User: The target is a peptidyl-prolyl cis-trans isomerase from Candidatus Mancarchaeum acidiphilum: MIFMKEQNSNTDQKPTTVEEGDEVEVYYTGKLQSGEVFDSNEKSEPLKFKVGSGEIIKGFDDAVRGMKEGESKDVEIEPKDAYGEYSNDLSIKVPLSTFGDSKPVKGMGVETEEGQQGIITDVNDTEATVDFNPPLAGKVLKFNIKVSQVKKN

The starting nanobody is: QVQLAESGGGLVQAGGSLRLSCAASGRTLGVGVAGWFRQAPGKERDFVAGIRWNSGSTYYADSVKGRFTITRDNYKNTLYLQMDSLKPEDTAVYYCKGVEQGLSSKVWRFVWGQGTLVTVSS

Predicted starting complex, target first:
Amino acid sequence: MIFMKEQNSNTDQKPTTVEEGDEVEVYYTGKLQSGEVFDSNEKSEPLKFKVGSGEIIKGFDDAVRGMKEGESKDVEIEPKDAYGEYSNDLSIKVPLSTFGDSKPVKGMGVETEEGQQGIITDVNDTEATVDFNPPLAGKVLKFNIKVSQVKKN
Amino acid sequence: QVQLAESGGGLVQAGGSLRLSCAASGRTLGVGVAGWFRQAPGKERDFVAGIRWNSGSTYYADSVKGRFTITRDNYKNTLYLQMDSLKPEDTAVYYCKGVEQGLSSKVWRFVWGQGTLVTVSS
């Protein structure tokens, strides 16, 4: 007669699976479609967030759902699930007088009195064009995500 | 959050050179534009040089063209300003500026360093 142990089942690994409401700690590297890294916390503290709280971009939040503690995953996130589509309505021409004594320069970062941030994309004899889109608007983002810890709710 | 720290400022004689560094911590400076500004006593903060992070395109104020060079190192997450042929009029506090748009914030913003003093003596 063979004695069977209950503990030798396929549950030996005991993976904790990410679900809505859980708090997770993750490491990630984000790349543009070109392969250029735009963000990474691999050499820093893990990103901690509550899944489904809305504090993280939707595509990233969706991607961690169903991942297991210790798992790595590659995902591609479309603009609608990241920082949004690029909007031409946020690219605005302003008179050069708007800058007072400062000379606007293409590539220069600017801030309005209301705290809105923009980047100068063009300058001519009468006007500058200021782009107020988020820098990653319209970009498809590639992430490698590593779930290091799951705290069940 | 991105935190920026400038270094490399100091006292230098006219005609000399300095190299400023701006190290980012917490996260990568990988988006939008980054740049250097300076503020002389009693004056507004003026643009010095900028670089578009992804393309590497550079931009300079007329007063520094040909003398200053901005560069970036994605691996070190660091922005540099090489300042050659320094003049007393270059005396200012130099500030690094970058863009923060990370996963824990859906809103992007400019981030400033603490500043580093450059004094050019005659």
């Amino acid at each position: 007669m063979i004695f069977m142990k209950e503990q030798n089942s396929n549950t030996d690994q005991k993976p904790t699976t990410v679900e809505e409401g859980d708090e997770v700690e993750v490491y990630y590297t984000g790349k543009l479609q070109s392969g250029e890294v735009f963000d990474s916390n691999e050499k820093s503290e893990p990103l901690k967030f509550k899944v489904g709280s809305g504090e993280i971009i939707k595509g990233f939040d969706d991607a961690v759902r169903g991942m297991k503690e210790g798992e790595s995953k590659d995902v591609e996130i479309e603009p609608k699930d990241a920082y949004g589509e690029y909007s031409n309505d946020l690219s605005i021409k302003v008179p050069l007088s708007t800058f007072g004594d400062s000379k606007p320069v293409k590539g220069m970062g600017v801030e309005t009195e209301e705290g809105q941030q923009g980047i100068i994309t063009d300058v001519n004899d009468t006007e500058a064009t200021v782009d107020f889109n988020p820098p990653l608007a319209g970009k498809v983002l590639k992430f490698n995500i590593k779930v290091s810890q799951v705290k069940k709710n | 959050q991105v935190q920026l720290a400038e270094s490399g400022g100091g006292l230098v004689q006219a005609g000399g050179s300095l190299r400023l560094s701006c190290a980012a911590s917490g996260r990568t400076l990988g988006v939008g534009v980054a740049g250097w500004f300076r503020q002389a006593p009693g004056k507004e903060r003026d643009f010095v040089a900028g670089i578009r992070w992804n393309s590497g395109s550079t931009y300079y104020a007329d007063s520094v063209k040909g003398r200053f060079t901005i560069t970036r190192d994605n691996y070190k997450n660091t922005l540099y300003l090489q300042m050659d042929s320094l003049k007393p009029e270059d005396t200012a506090v130099y500030y690094c500026k970058g863009v923060e748009q990370g996963l824990s914030s859906k809103v992007w913003r400019f981030v400033w360093g603490q500043g580093t003093l450059v004094t050019v003596s005659s």

How does it sit?

Reply: All structures and binding effects here are computed, not measured. Numbering is sequential along each chain, not by antibody convention.

The nanobody's CDR3 puts L103 in a hydrophobic pocket lined by target Y28, L47, I56, I57, F60 and F143, and lays W108 against target P134 and P135. In CDR1, V31 rests on target F38, P135 and L136, while R27 forms a salt bridge with target D39. Framework F47 covers target V105 and M108.

User: Binder T28 touches target F38 and D39, and V31 sits alongside. Is T28F with V31F stronger or weaker than the start?

Reply: Weaker, by prediction, with no reliable pose. Two added rings may crowd target F38.

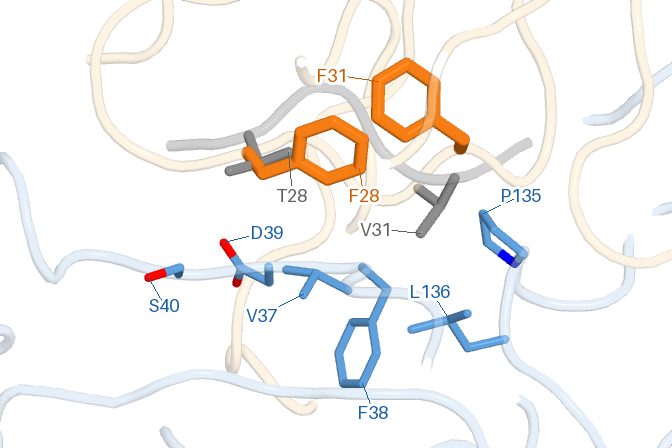
T28F and V31F near target F38 and D39, with old side chains gray, new ones orange and target residues blue. Here and below, any dashes link polar atoms that lie close in one sampled model; only those that persist from model to model count as bonds in the text.

User: Binder V33 contacts target G107 and I119, and F110 contacts target G109 and Q117. Is V33P with F110Y a gain, a loss or neutral?

Reply: A predicted loss, and the pose is uncertain. Proline may distort CDR1, or the added hydroxyl may fit poorly.

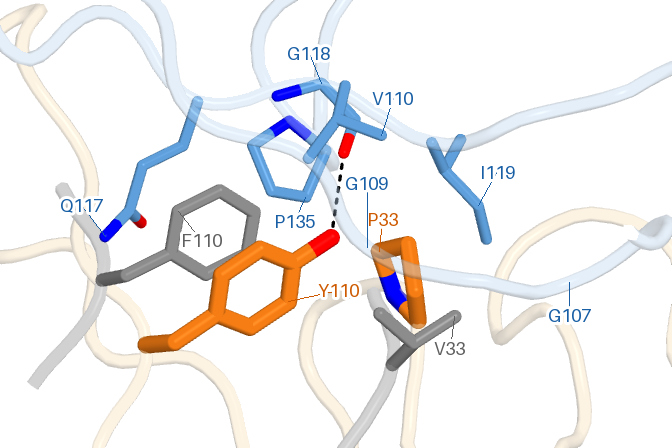
V33P and F110Y near target G107, G109 and Q117.

User: Is V31I with K106R predicted to bind more strongly? Binder K106, in CDR3, has no steady contact.

Reply: No, it appears comparable. I31 keeps target F38 and L136 but loses P135, and R106 finds no lasting partner. The patch seems to tolerate one extra carbon, but the start remains the parent sequence.

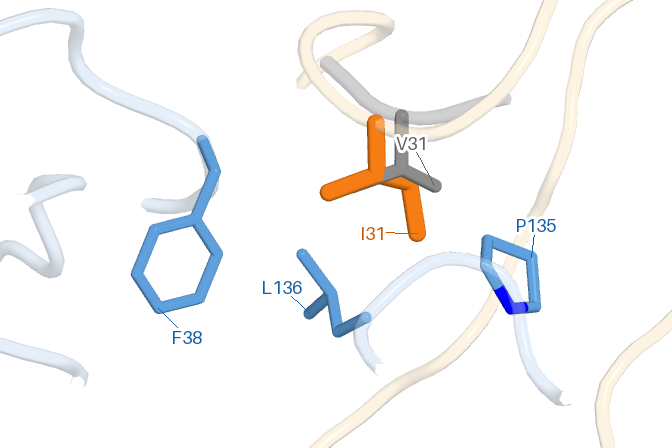
V31I near target F38, P135 and L136.

User: Binder G102 hydrogen-bonds through its backbone to target Y83. Does G102R with F110A compromise binding?

Reply: No, it's a predicted improvement and becomes the parent sequence. R102 keeps that bond, while A110 only grazes target Q117. New hydrogen bonds join the backbones of binder G30 and L103 to target F38 and Y83, respectively. Removing the ring or stiffening the loop may improve seating, but neither substitution is tested alone.

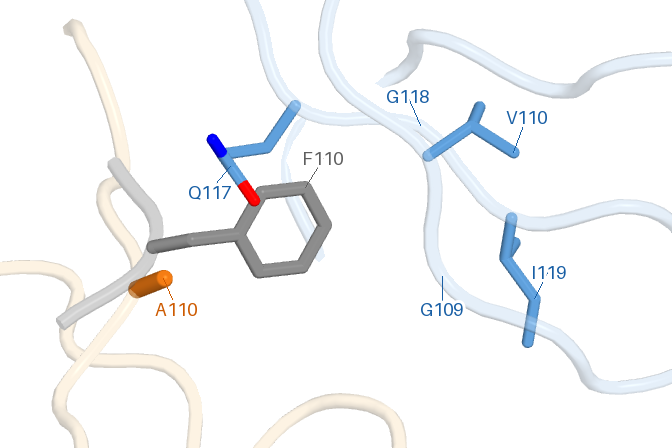
F110A near target G109 and Q117.

User: What do L103I and W108Y do? Binder L103 fills the pocket, and W108 spans target Q117, G118 and N133 to P135.

Reply: They greatly weaken predicted binding, leaving no dependable pose. Isoleucine branches nearer the backbone than leucine and may suit the pocket poorly, though tyrosine could contribute.

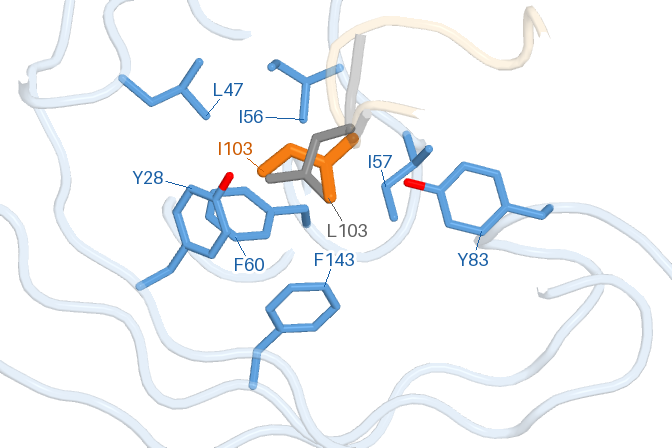
L103I near target Y28, I57 and F60.

User: In CDR2, R52 brushes target I119 and T121, and binder A110 brushes target Q117. Is R52L with A110Y stronger or weaker?

Reply: Much weaker in the prediction, with no settled pose. Such light contacts explain little, though a ring at 110 may obstruct the new seating.

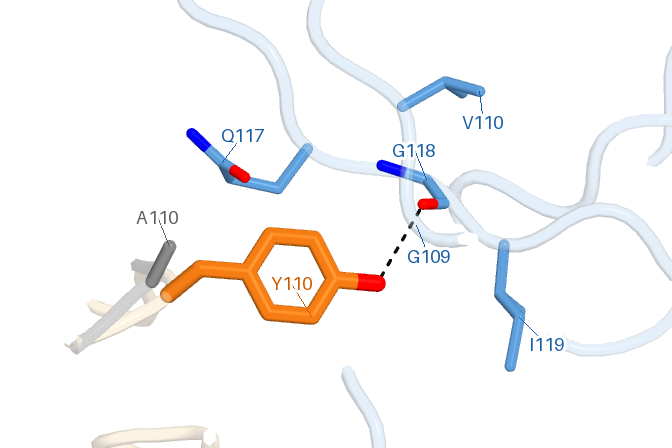
A110Y near target G109, V110 and Q117.

User: Binder V31 and W108 both touch target P135. How would you label V31G with W108Y?

Reply: A large predicted loss, without a trustworthy pose. Glycine removes the side chain covering target F38, P135 and L136, a plausible cost, although tyrosine's share is unresolved.

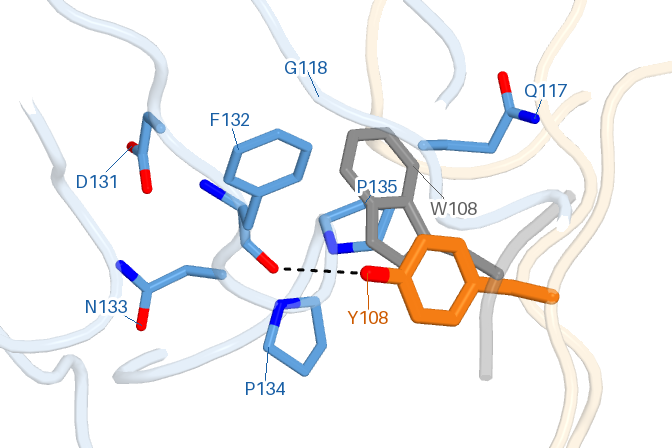
W108Y near target Q117, P134 and P135.

User: Binder V107, next to W108, has no steady contact. Is V107R with W108Y predicted to bind more strongly?

Reply: No, it appears comparable, so the parent sequence stays. R107 skims target E114 to Q116, and Y108 retains target Q117, P134 and P135. Unless arginine is compensating, tyrosine is tolerated, which points to L103I and V31G in the earlier losses.

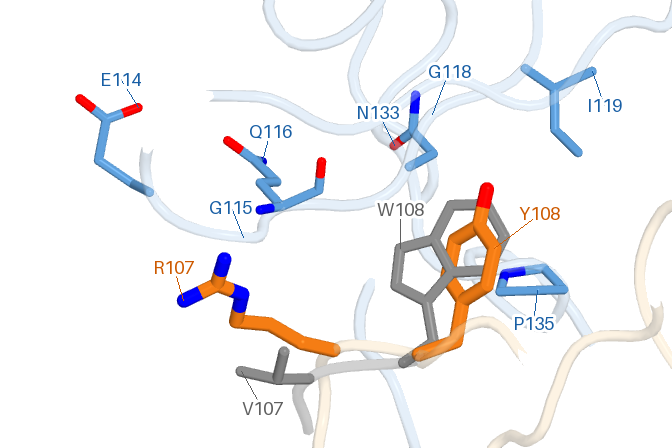
V107R and W108Y near target E114, Q116 and P135.

User: Binder G30 shares a backbone hydrogen bond with target F38. Does G30I with W108M compromise binding?

Reply: Yes, severely, by prediction, and the pose is unresolved. Isoleucine may disfavor a CDR1 shape that glycine allows, but methionine's effect cannot be separated.

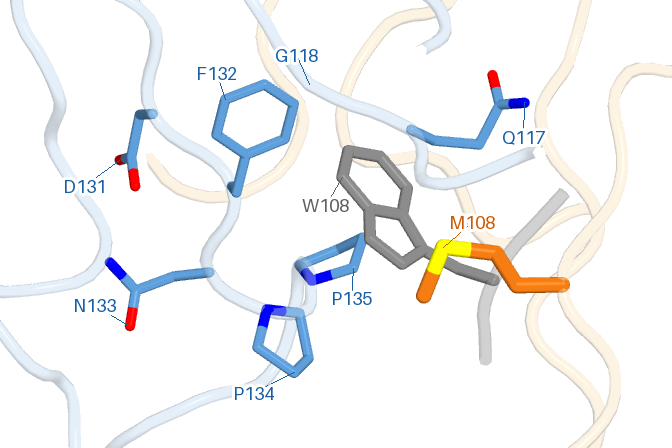
W108M near target N133, P134 and P135.

User: In CDR3, S104 lightly touches target E55 and I56, as A110 does target Q117. What does S104V with A110L do?

Reply: It weakens predicted binding. V104 remains peripheral, L110 reaches target G109, and binder V33 regains target G107. However, binder L103 loses target I56 and its bond to Y83, and binder W108 loses target N133. The added bulk may shift CDR3 in its pocket.

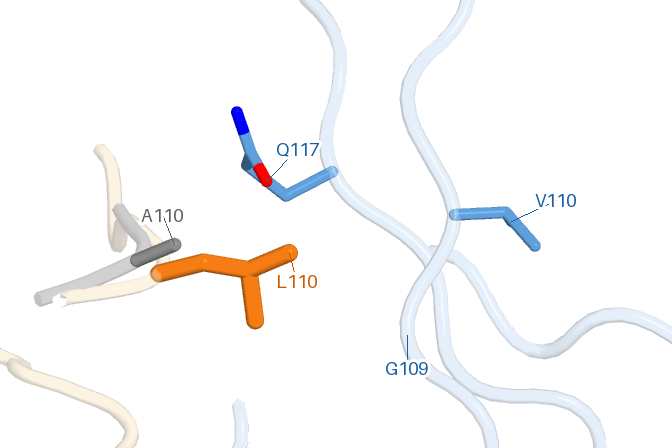
A110L near target G109, V110 and Q117.

User: Binder R27 pairs with target D39 and touches N41, while binder K97 now only grazes target G109, V110 and Q117. Is R27F with K97R stronger or weaker?

Reply: Stronger, as modelled, making it the parent sequence. R97 lies against target G109 and hydrogen-bonds to Q117, while F27 has no stable contact. Binder T28 gains target F38, but binder G30 and N74 lose their bonds to target F38 and E36. Arginine's longer reach at 97 may outweigh these losses.

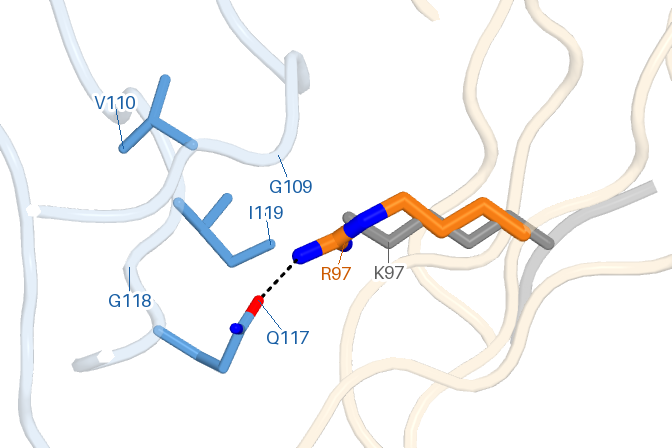
K97R near target G109 and Q117.

User: Binder V31 still covers its hydrophobic patch, and S105 just reaches target Y83. Is V31H with S105T a gain, a loss or neutral?

Reply: A large predicted loss, with no credible pose. A polar ring probably suits that patch poorly, though threonine could also disturb CDR3.

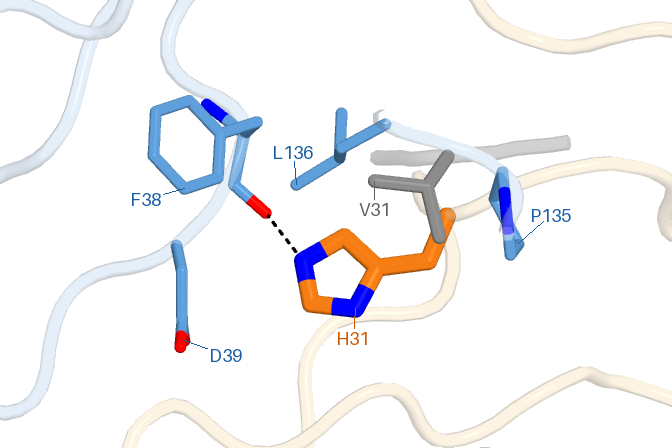
V31H near target F38, P135 and L136.

User: Binder R97 bonds to target Q117, and L103 occupies the pocket. Is R97N with L103H predicted to bind more strongly?

Reply: No, it appears far weaker, and its placement is uncertain. Asparagine is probably too short for that bond, and histidine would bury polar atoms among hydrophobic residues.

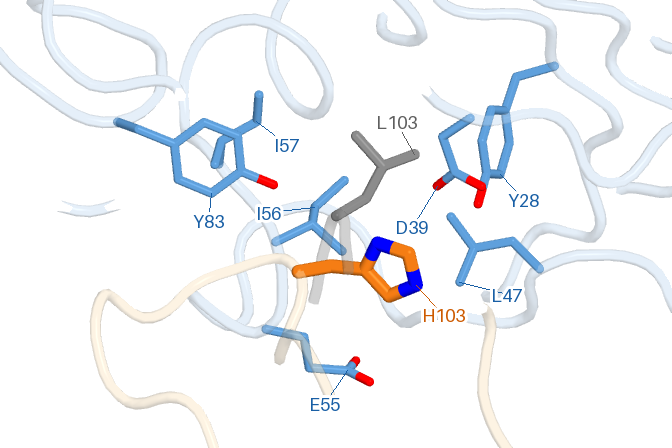
L103H near target Y28, I56 and I57.

User: Binder F27 has no steady contact, and W108 touches target Q117 and N133 to P135. Does F27R with W108S compromise binding?

Reply: No, it's a predicted improvement and becomes the parent sequence. R27 recovers target D39 and N41, while S108 touches only target P135. Binder T28 trades target F38 for a backbone bond with S40, and binder F37 loses target M108. The restored salt bridge may explain the gain, and the large ring seems dispensable here.

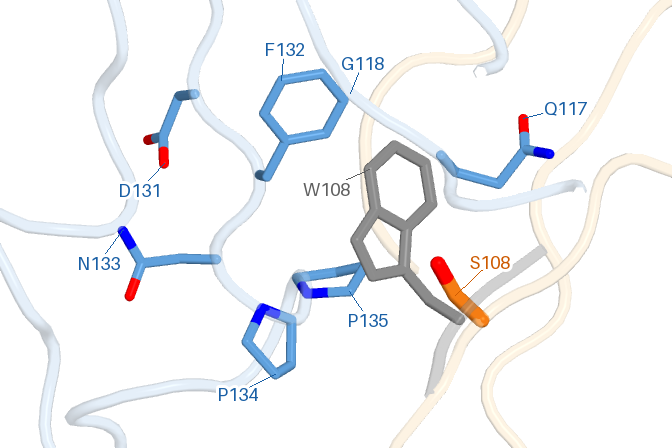
W108S near target P134 and P135.

User: What does V31G with A110F do? Binder V31 packs against target F38, P135 and L136, and A110 grazes target E111 and Q117.

Reply: It sharply weakens predicted binding. G31 hardly reaches the patch. F110 contacts target G109 to E111 and Q117, but binder R97 loses its bond to Q117. The ring may displace that arginine while glycine leaves the patch poorly covered.

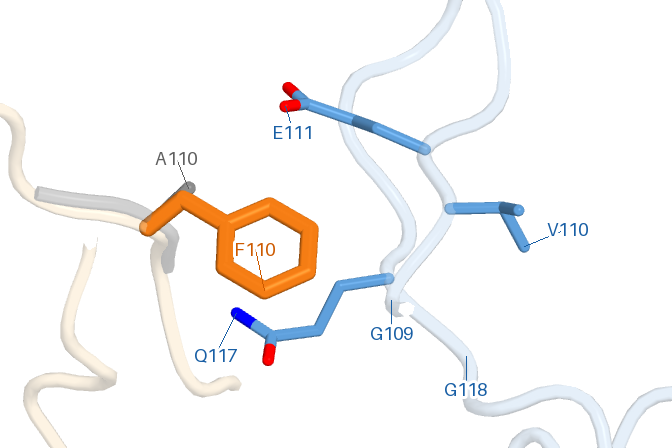
A110F near target G109, E111 and Q117.

User: Which design is best overall?

Reply: The one carrying K97R, G102R, W108S and F110A, with R27 restored. It is predicted to bind far better than the start, with a confidently modelled interface: QVQLAESGGGLVQAGGSLRLSCAASGRTLGVGVAGWFRQAPGKERDFVAGIRWNSGSTYYADSVKGRFTITRDNYKNTLYLQMDSLKPEDTAVYYCRGVEQRLSSKVSRAVWGQGTLVTVSS

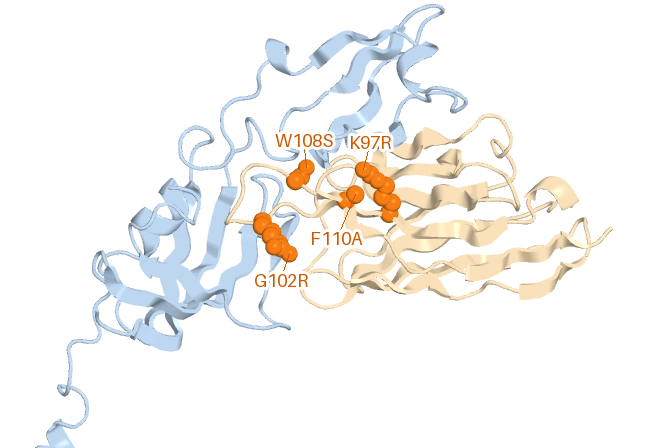
The final complex, with the target pale blue, the binder pale orange and side chains differing from the start as orange spheres.

User: What does this target want from a binder?

Reply: The predictions favor leucine at binder 103 in the hydrophobic pocket, supported by backbone bonds to target I57 and Y83, and valine or isoleucine at 31 against target F38 and L136. They favor arginine at 27 for target D39 and at 97 for target Q117, with a small residue at 110. Position 108 can accept tryptophan, tyrosine or serine, depending on context. The best design also keeps R102, whose contact is through its backbone, and the framework's F47 against target V105 and M108.

They argue against glycine or rings at 31, isoleucine or histidine at 103, and renewed bulk at 110. Because every design changes two residues, these preferences remain inferences.